# Fitting a minibinder to the helix and loops of a restriction endonuclease

The binder covers a patch of a restriction endonuclease made of a helical face and neighbouring loops, where nonpolar side chains lie among charged ones. All structures and binding outcomes here come from computation, not measurement.

Target sequence: MKNSFLKAISKTFRAYNTYGARSNKKLIPIHKWFADVIENKLGKGYVVRSLGKDGEFKLDGKYYPKTLDISILKNQKIIVTISFKFVTSNYKQNSNNYFENLLGETANIRRVNVGFAHFLVLRAHTPYYDKNKGSLRGKEKKIEILNENDLVKYVKLFNDLDFPHKPEVLGMAIIDFDKRGRAYFENLKNLGLTEETKNILENQLSIENFIGKVIALCKLKS

Starting binder, 92 residues: DEFEEKLLFEILSQALYNAIYAIKNGKEDKDFVKKIQKALKNFSDIPFLKDYTKTLSSVLKEYKSDSKKQKKKVLKVLSEFYKELQSILKSN

The two are predicted to dock like this:
Amino acid sequence: MKNSFLKAISKTFRAYNTYGARSNKKLIPIHKWFADVIENKLGKGYVVRSLGKDGEFKLDGKYYPKTLDISILKNQKIIVTISFKFVTSNYKQNSNNYFENLLGETANIRRVNVGFAHFLVLRAHTPYYDKNKGSLRGKEKKIEILNENDLVKYVKLFNDLDFPHKPEVLGMAIIDFDKRGRAYFENLKNLGLTEETKNILENQLSIENFIGKVIALCKLKS
Amino acid sequence: DEFEEKLLFEILSQALYNAIYAIKNGKEDKDFVKKIQKALKNFSDIPFLKDYTKTLSSVLKEYKSDSKKQKKKVLKVLSEFYKELQSILKSN
């Protein structure tokens, strides 16, 4: 599972470099990877929809309609969705906005009785680009390195009570890329993390834990 | 399979905690009983869970959200089920 996930991330990252941040085509490798893995594990009676697999599903949420990244259906009724986020640049600048959007999206979906899972991919070494400078827009200014302060909000969310703002399943991978553009999992010892944060990332938020918990959630919601 | 079972019990434990919290704080959704009964049907074929799901299904047939007696009865069964799952997760 880990190797095929990293291959899908590598293809997705290569598509980011080809199509830019705004193209939905870049997400097909990783969205299809989730959809295929989930469908294979659930078996008969389930349909999984995403980009690259029968198109995205649109849900009338509690507060506003939302087009969903990966949607799991049983008997033509949506039961669980997976929201995927891959942050390729400017994480520290936007980290609170990503977190706030996650809480709002989670509540909008969970409050209409659809299971919500979120998987976040971060780069250990994240380029920073100054978005507000005209001729310098898009130029890399520095490399930002993830640390405890960047991650603690997700540890707190994982440990929170199961209210509608909390994803029912949370996953996170911290990755980097080799010289050939191949994704690999970052050695968490390099990031100055607390033992609690490292333990949660390795043993609770891993891709294997995430997929297994999504399958369990599908059984609960069926 | 042992790994998958552990993750299933973690998700089920989370759902039980949420149900207990909802009853204690008077925050039951409409269809609260229906949702739990539907979820229990999906786990009825798991041998280890069979007695727990049967007992909970039985007490839910009489559940009324405006009855303190019925709330207390369902809370007891939910709490025992939650406690048993926590015990299993600790031993694994």

Each candidate adds mutations to the parent, the best binder so far, and is compared with it. Residues belong to the binder unless marked as the target's.

## The rim near target Leu161

Candidate 1. What does Y17Q, in the binder's first helix, do?

Result: Predicted affinity rises, and this becomes the parent. Tyr17 rests against target Leu161, which the smaller, polar Gln17 only grazes. Lys38 gains a hydrogen bond to the backbone of target Ser222. The ring seems dispensable, though the contacts do not clearly explain the gain.

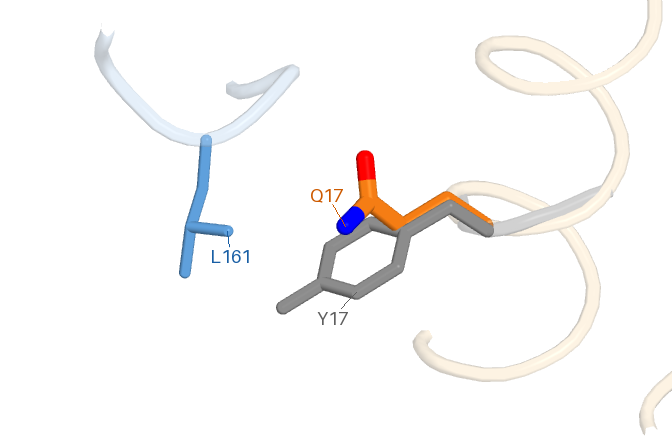
Y17Q beside target Leu161, with the old side chain gray, the new one orange and target residues blue. Only one of the repeated predictions is pictured each time, with dashes for its possible hydrogen bonds; the text follows the consensus of the predictions, so the two can differ.

## The helical face and its borders

Candidate 2. How do L7Q, E10N and I11V fare together in the first helix?

Result: The candidate ranks far lower and is discarded. In the parent, Leu7 lies on target Asn209, Gly212 and Lys213, Glu10 forms a salt bridge with that lysine, and Ile11 covers target Lys213, Ala216 and Leu217. The model finds no reliable placement for the mutant. Losing both a nonpolar side chain and a charge beside the lysine may be responsible.

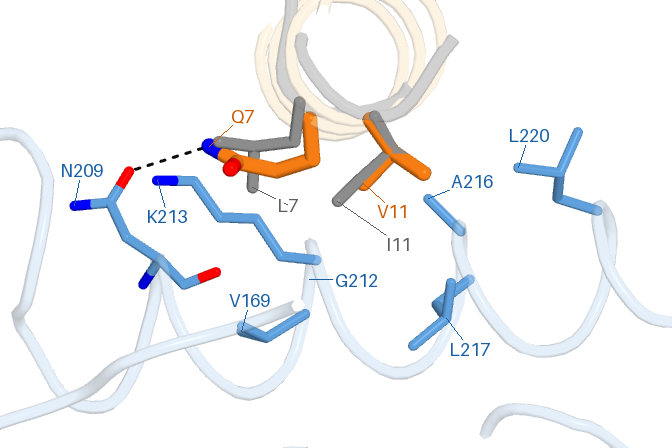
L7Q and I11V with target Asn209, Gly212, Lys213, Ala216 and Leu217.

Candidate 3. What follows from E10L, Y21F and F43W?

Result: Binding is predicted to be much weaker, so the parent stays. Leucine cannot keep Glu10's salt bridge, Tyr21 loses its hydroxyl beside target Phe163, and tryptophan enlarges the second-helix ring that meets target Lys219 and Leu220. With the docking uncertain, no single cause can be assigned.

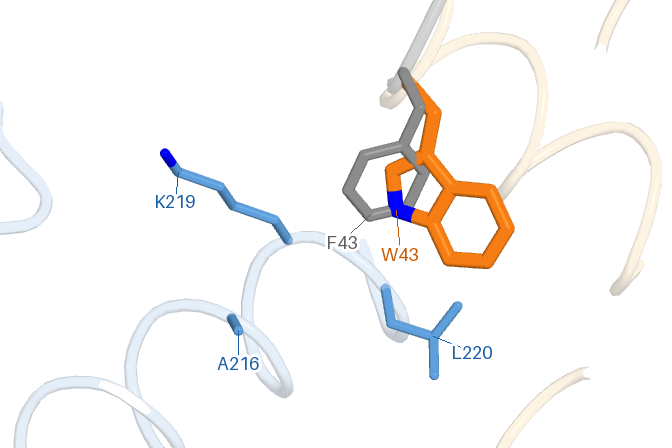
F43W laid onto the parent's pose, with target Ala216, Lys219 and Leu220.

Candidate 4. What about L7V and F43H, with S44G in a loop?

Result: Predicted affinity falls steeply, and the set is dropped. No dependable complex emerges. Valine may be too short to fill Leu7's place, and histidine is a more polar partner for target Leu220. Ser44 has no lasting target contact, but glycine could loosen the loop.

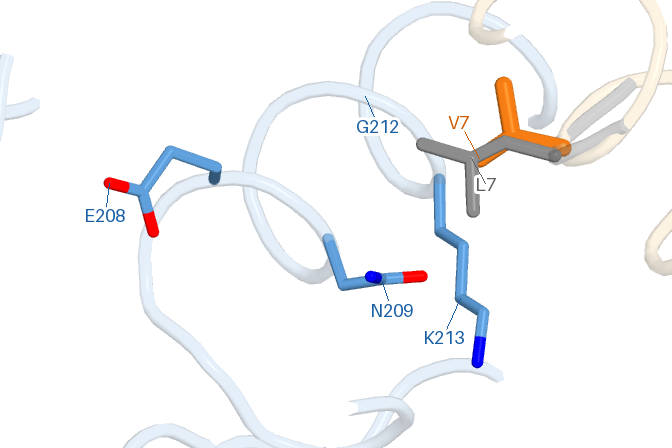
L7V with target Glu208, Asn209, Gly212 and Lys213.

Candidate 5. How does I11M perform with the loop mutation D29R?

Result: It ranks lower and is not kept. Met11 retains the isoleucine's partners and reaches target Val169, while Arg29 hydrogen-bonds to target Asn113. However, Ala15 leaves target Leu220, and Lys38 loses its backbone hydrogen bond. The longer methionine may shift how the helix sits.

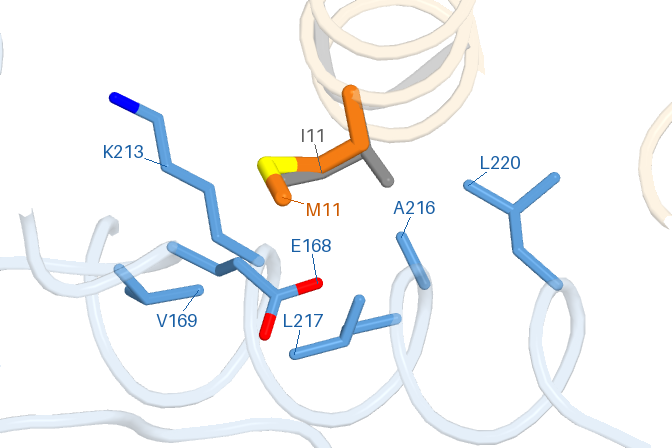
I11M with target Val169, Lys213, Ala216 and Leu217.

Candidate 6. What is the effect of F3Y, K6I and N18L along the first helix?

Result: They are predicted to diminish binding greatly, and the parent stands. Tyr3 trades packing on target Glu208 and Asn209 for a hydrogen bond to the latter's backbone. Ile6 loses the lysine's faint contacts, and Ala15 leaves target Leu220. Leu18 settles on target Asp162 and Phe163, perhaps shielding a charge from water at a cost. With other contacts gained, the size of the drop is unexplained.

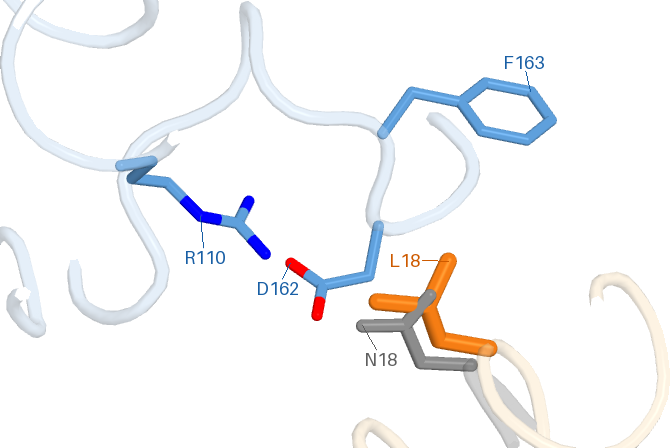
N18L with target Arg110, Asp162 and Phe163.

Candidate 7. How do I11K and Q14I, a helical turn apart, compare with the parent?

Result: The model makes this candidate far less likely to bind, and it is set aside without a trustworthy pose. Lysine brings a positive charge to Ile11's largely nonpolar seat beside target Lys213. Isoleucine cannot make Gln14's hydrogen bond to the backbone of target Glu168. Either mismatch could matter.

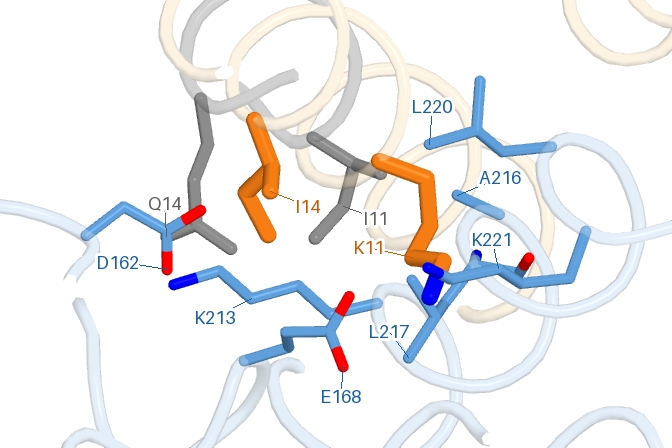
I11K and Q14I laid onto the parent's pose, with target Asp162, Glu168, Lys213, Ala216 and Leu217.

## Around target Leu220

Candidate 8. What happens with L12K and F43M, one in each contacting helix?

Result: Predicted affinity falls sharply, and neither is retained. Leu12 skims target Leu220, and Phe43 presses against it. The mutant's position is unresolved, but a charge and a flexible chain probably cover that leucine less well.

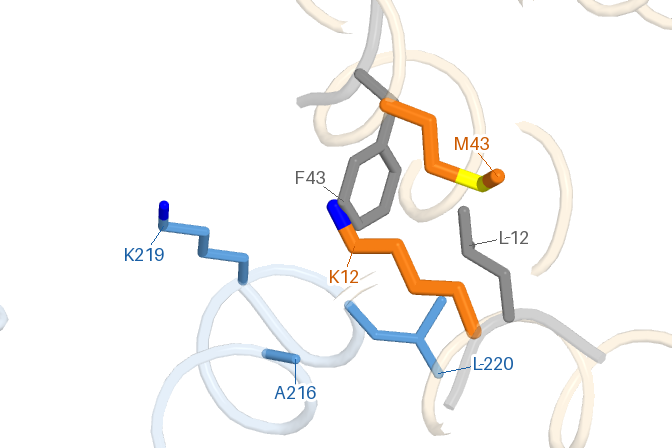
F43M and L12K laid onto the parent's pose, with target Ala216, Lys219 and Leu220.

Candidate 9. What do L7M, L12F and K35Q do?

Result: This candidate is predicted to bind more tightly and becomes the parent. Met7 keeps the leucine's partners. Phe12 packs against target Leu220, as Leu8 and Ile11 now do, although Ala15 lets go. Gln35 loses the lysine's hydrogen bond to target Asn113, and Lys38 loses its own to target Ser222. Fuller burial of Leu220 plausibly outweighs these losses, though no mutation is isolated.

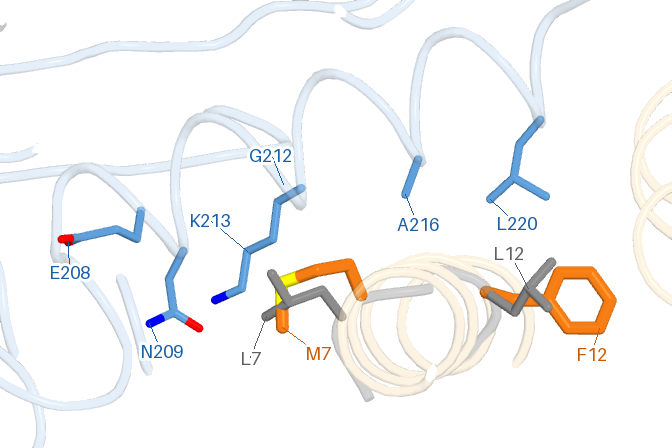
L7M and L12F with target Asn209, Gly212, Lys213 and Leu220.

Candidate 10. Where do E4D, Q14N and F43W lead?

Result: The candidate ranks much lower, leaving the parent in place. Its binding geometry is uncertain. Glu4 only brushes target Lys219, so shortening it seems the least likely cause. Asn14 may fall short of target Glu168's backbone, and Trp43 may crowd target Leu220.

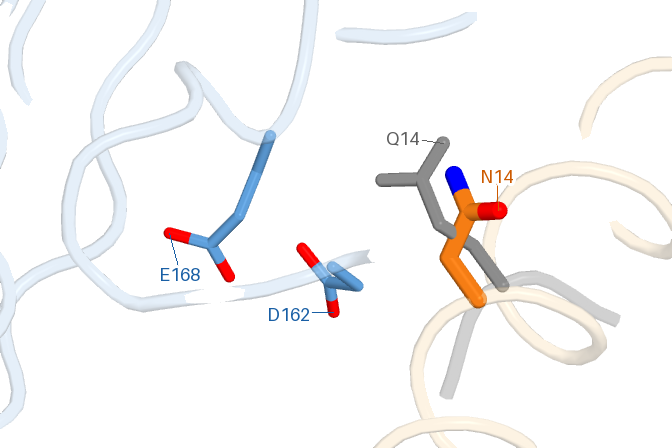
Q14N with target Asp162 and Glu168.

Candidate 11. How does I11L combine with A39R in the second helix?

Result: The pair is predicted to diminish binding severely and is rejected. Leu11 keeps target Ala216 but loses Lys213, Leu217 and Leu220. Ala39 sits on target Leu220, whereas Arg39 forms a salt bridge with target Asp162. Phe12 also leaves target Leu220, and Gln14 loses its hydrogen bond. The new charge pair apparently cannot repay the disrupted packing.

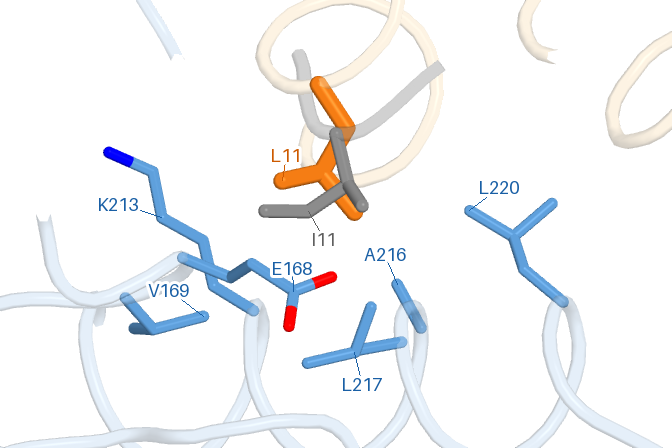
I11L with target Lys213, Ala216, Leu217 and Leu220.

Candidate 12. What comes of I11V with K38I?

Result: Predicted affinity rises, making this the parent. Val11 keeps all the isoleucine's partners, perhaps because both branch close to the backbone. Ile38 extends the lysine's packing on target Ser222 to Lys221 and removes a positive charge from a lysine-rich region. Gln35 gains a hydrogen bond to target Asn113. Since valine is tolerated here, candidate 2's drop more likely stems from its other mutations.

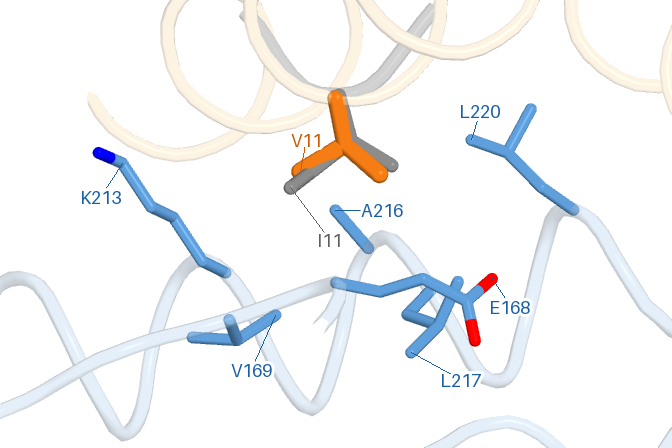
I11V with target Lys213, Ala216, Leu217 and Leu220.

## From the loop at target Phe163 to the helical face

Candidate 13. How do S13A, N18D and Y21F fare in the first helix?

Result: The candidate ranks higher and takes over as parent. Asn18 rests on target Asp162, whereas Asp18 forms a salt bridge with target Arg110 and touches Phe163. Phe21 leaves target Leu161 but stays on Phe163, joined by Ala22. Gln14 switches its hydrogen bond from target Glu168 to Lys166. Position 13 remains out of steady contact, though alanine favors helices. The salt bridge is a plausible contributor, and Y21F alone seems unlikely to explain candidate 3.

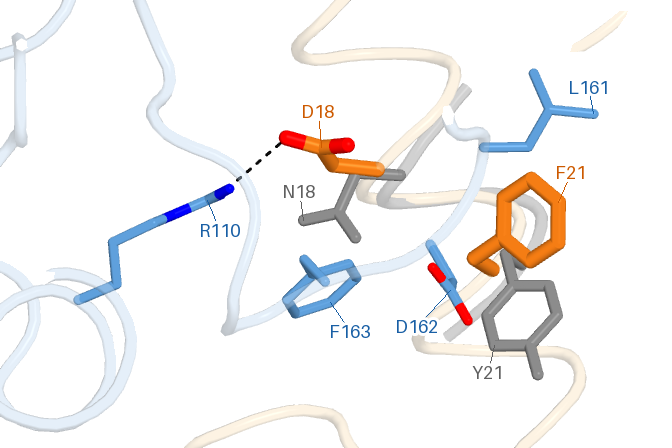
Y21F and N18D with target Arg110, Leu161, Asp162 and Phe163.

Candidate 14. What is the effect of M7F, I38K and F43H?

Result: By the model, binding becomes much less likely, so the parent is kept. No convincing pose is found. Phe7 may be too bulky against target Gly212, Lys38 restores a positive charge, and His43 again puts a polar ring in the position facing target Leu220.

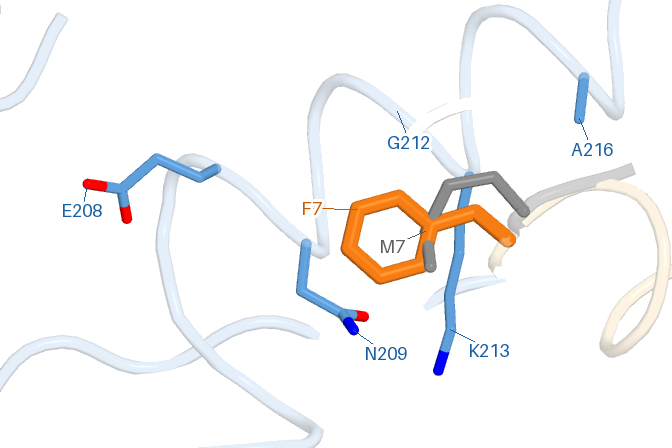
M7F with target Asn209, Gly212 and Lys213.

Candidate 15. What do L8M and V11M do?

Result: The candidate is predicted to bind more weakly and is not adopted. Met8 adds target Lys219 to the leucine's partners, Ala216 and Leu220. Met11 reaches target Val169 but leaves Leu220. Met7 loses target Asn209, and Gln14 returns from target Lys166 to Glu168. Asp18 leaves target Phe163 and approaches the like-charged Asp162. As in candidate 5, a long side chain at 11 may displace the helix.

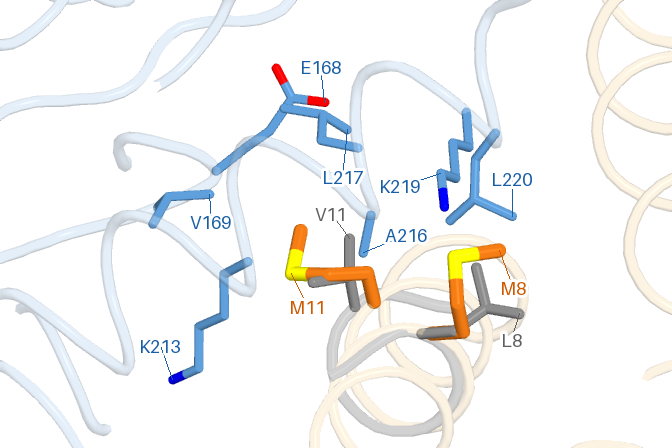
V11M and L8M with target Val169, Lys213, Ala216, Lys219 and Leu220.

## What the target favors

Candidate 13 is the best overall, ranking far higher than the start, with a confidently predicted interface. It carries L7M, I11V, L12F, S13A, Y17Q, N18D, Y21F, K35Q and K38I.

Final sequence: DEFEEKMLFEVFAQALQDAIFAIKNGKEDKDFVKQIQIALKNFSDIPFLKDYTKTLSSVLKEYKSDSKKQKKKVLKVLSEFYKELQSILKSN

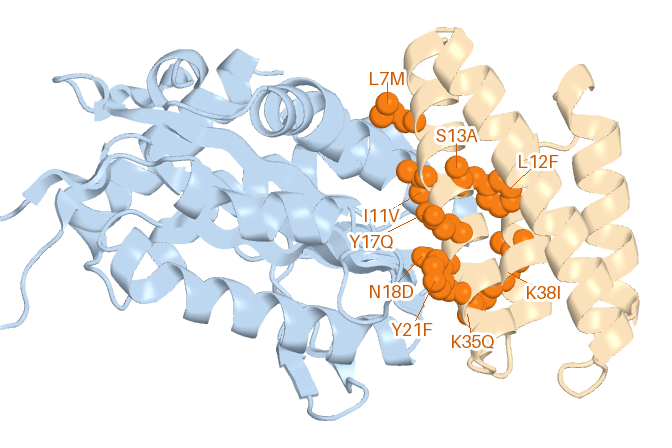
The final complex, with the target pale blue, the binder pale orange and side chains that differ from the start as orange spheres.

The predictions favor nonpolar cover for target Leu220, supplied by Leu8, Val11, Phe12, Ala39 and Phe43. Position 11 suits valine or isoleucine, position 7 methionine or leucine, and position 38 accepts isoleucine. Phe21 and Ala22 cover target Phe163, while position 17 needs no ring.

Around this packing, the favored design pairs Glu10 with target Lys213 and Asp18 with target Arg110. Gln14 hydrogen-bonds to target Lys166, Asp29 and Gln35 to target Asn113, and Asn42 to the backbone of target Lys219.

The predictions disfavor replacing Phe43, Glu10 or Gln14, putting methionine, leucine or lysine at 11, and placing charges at 12 or 39. These warnings all come from combined mutations, so each is an inference. Extra contacts alone are a poor guide when they come at the expense of the fit around target Leu220.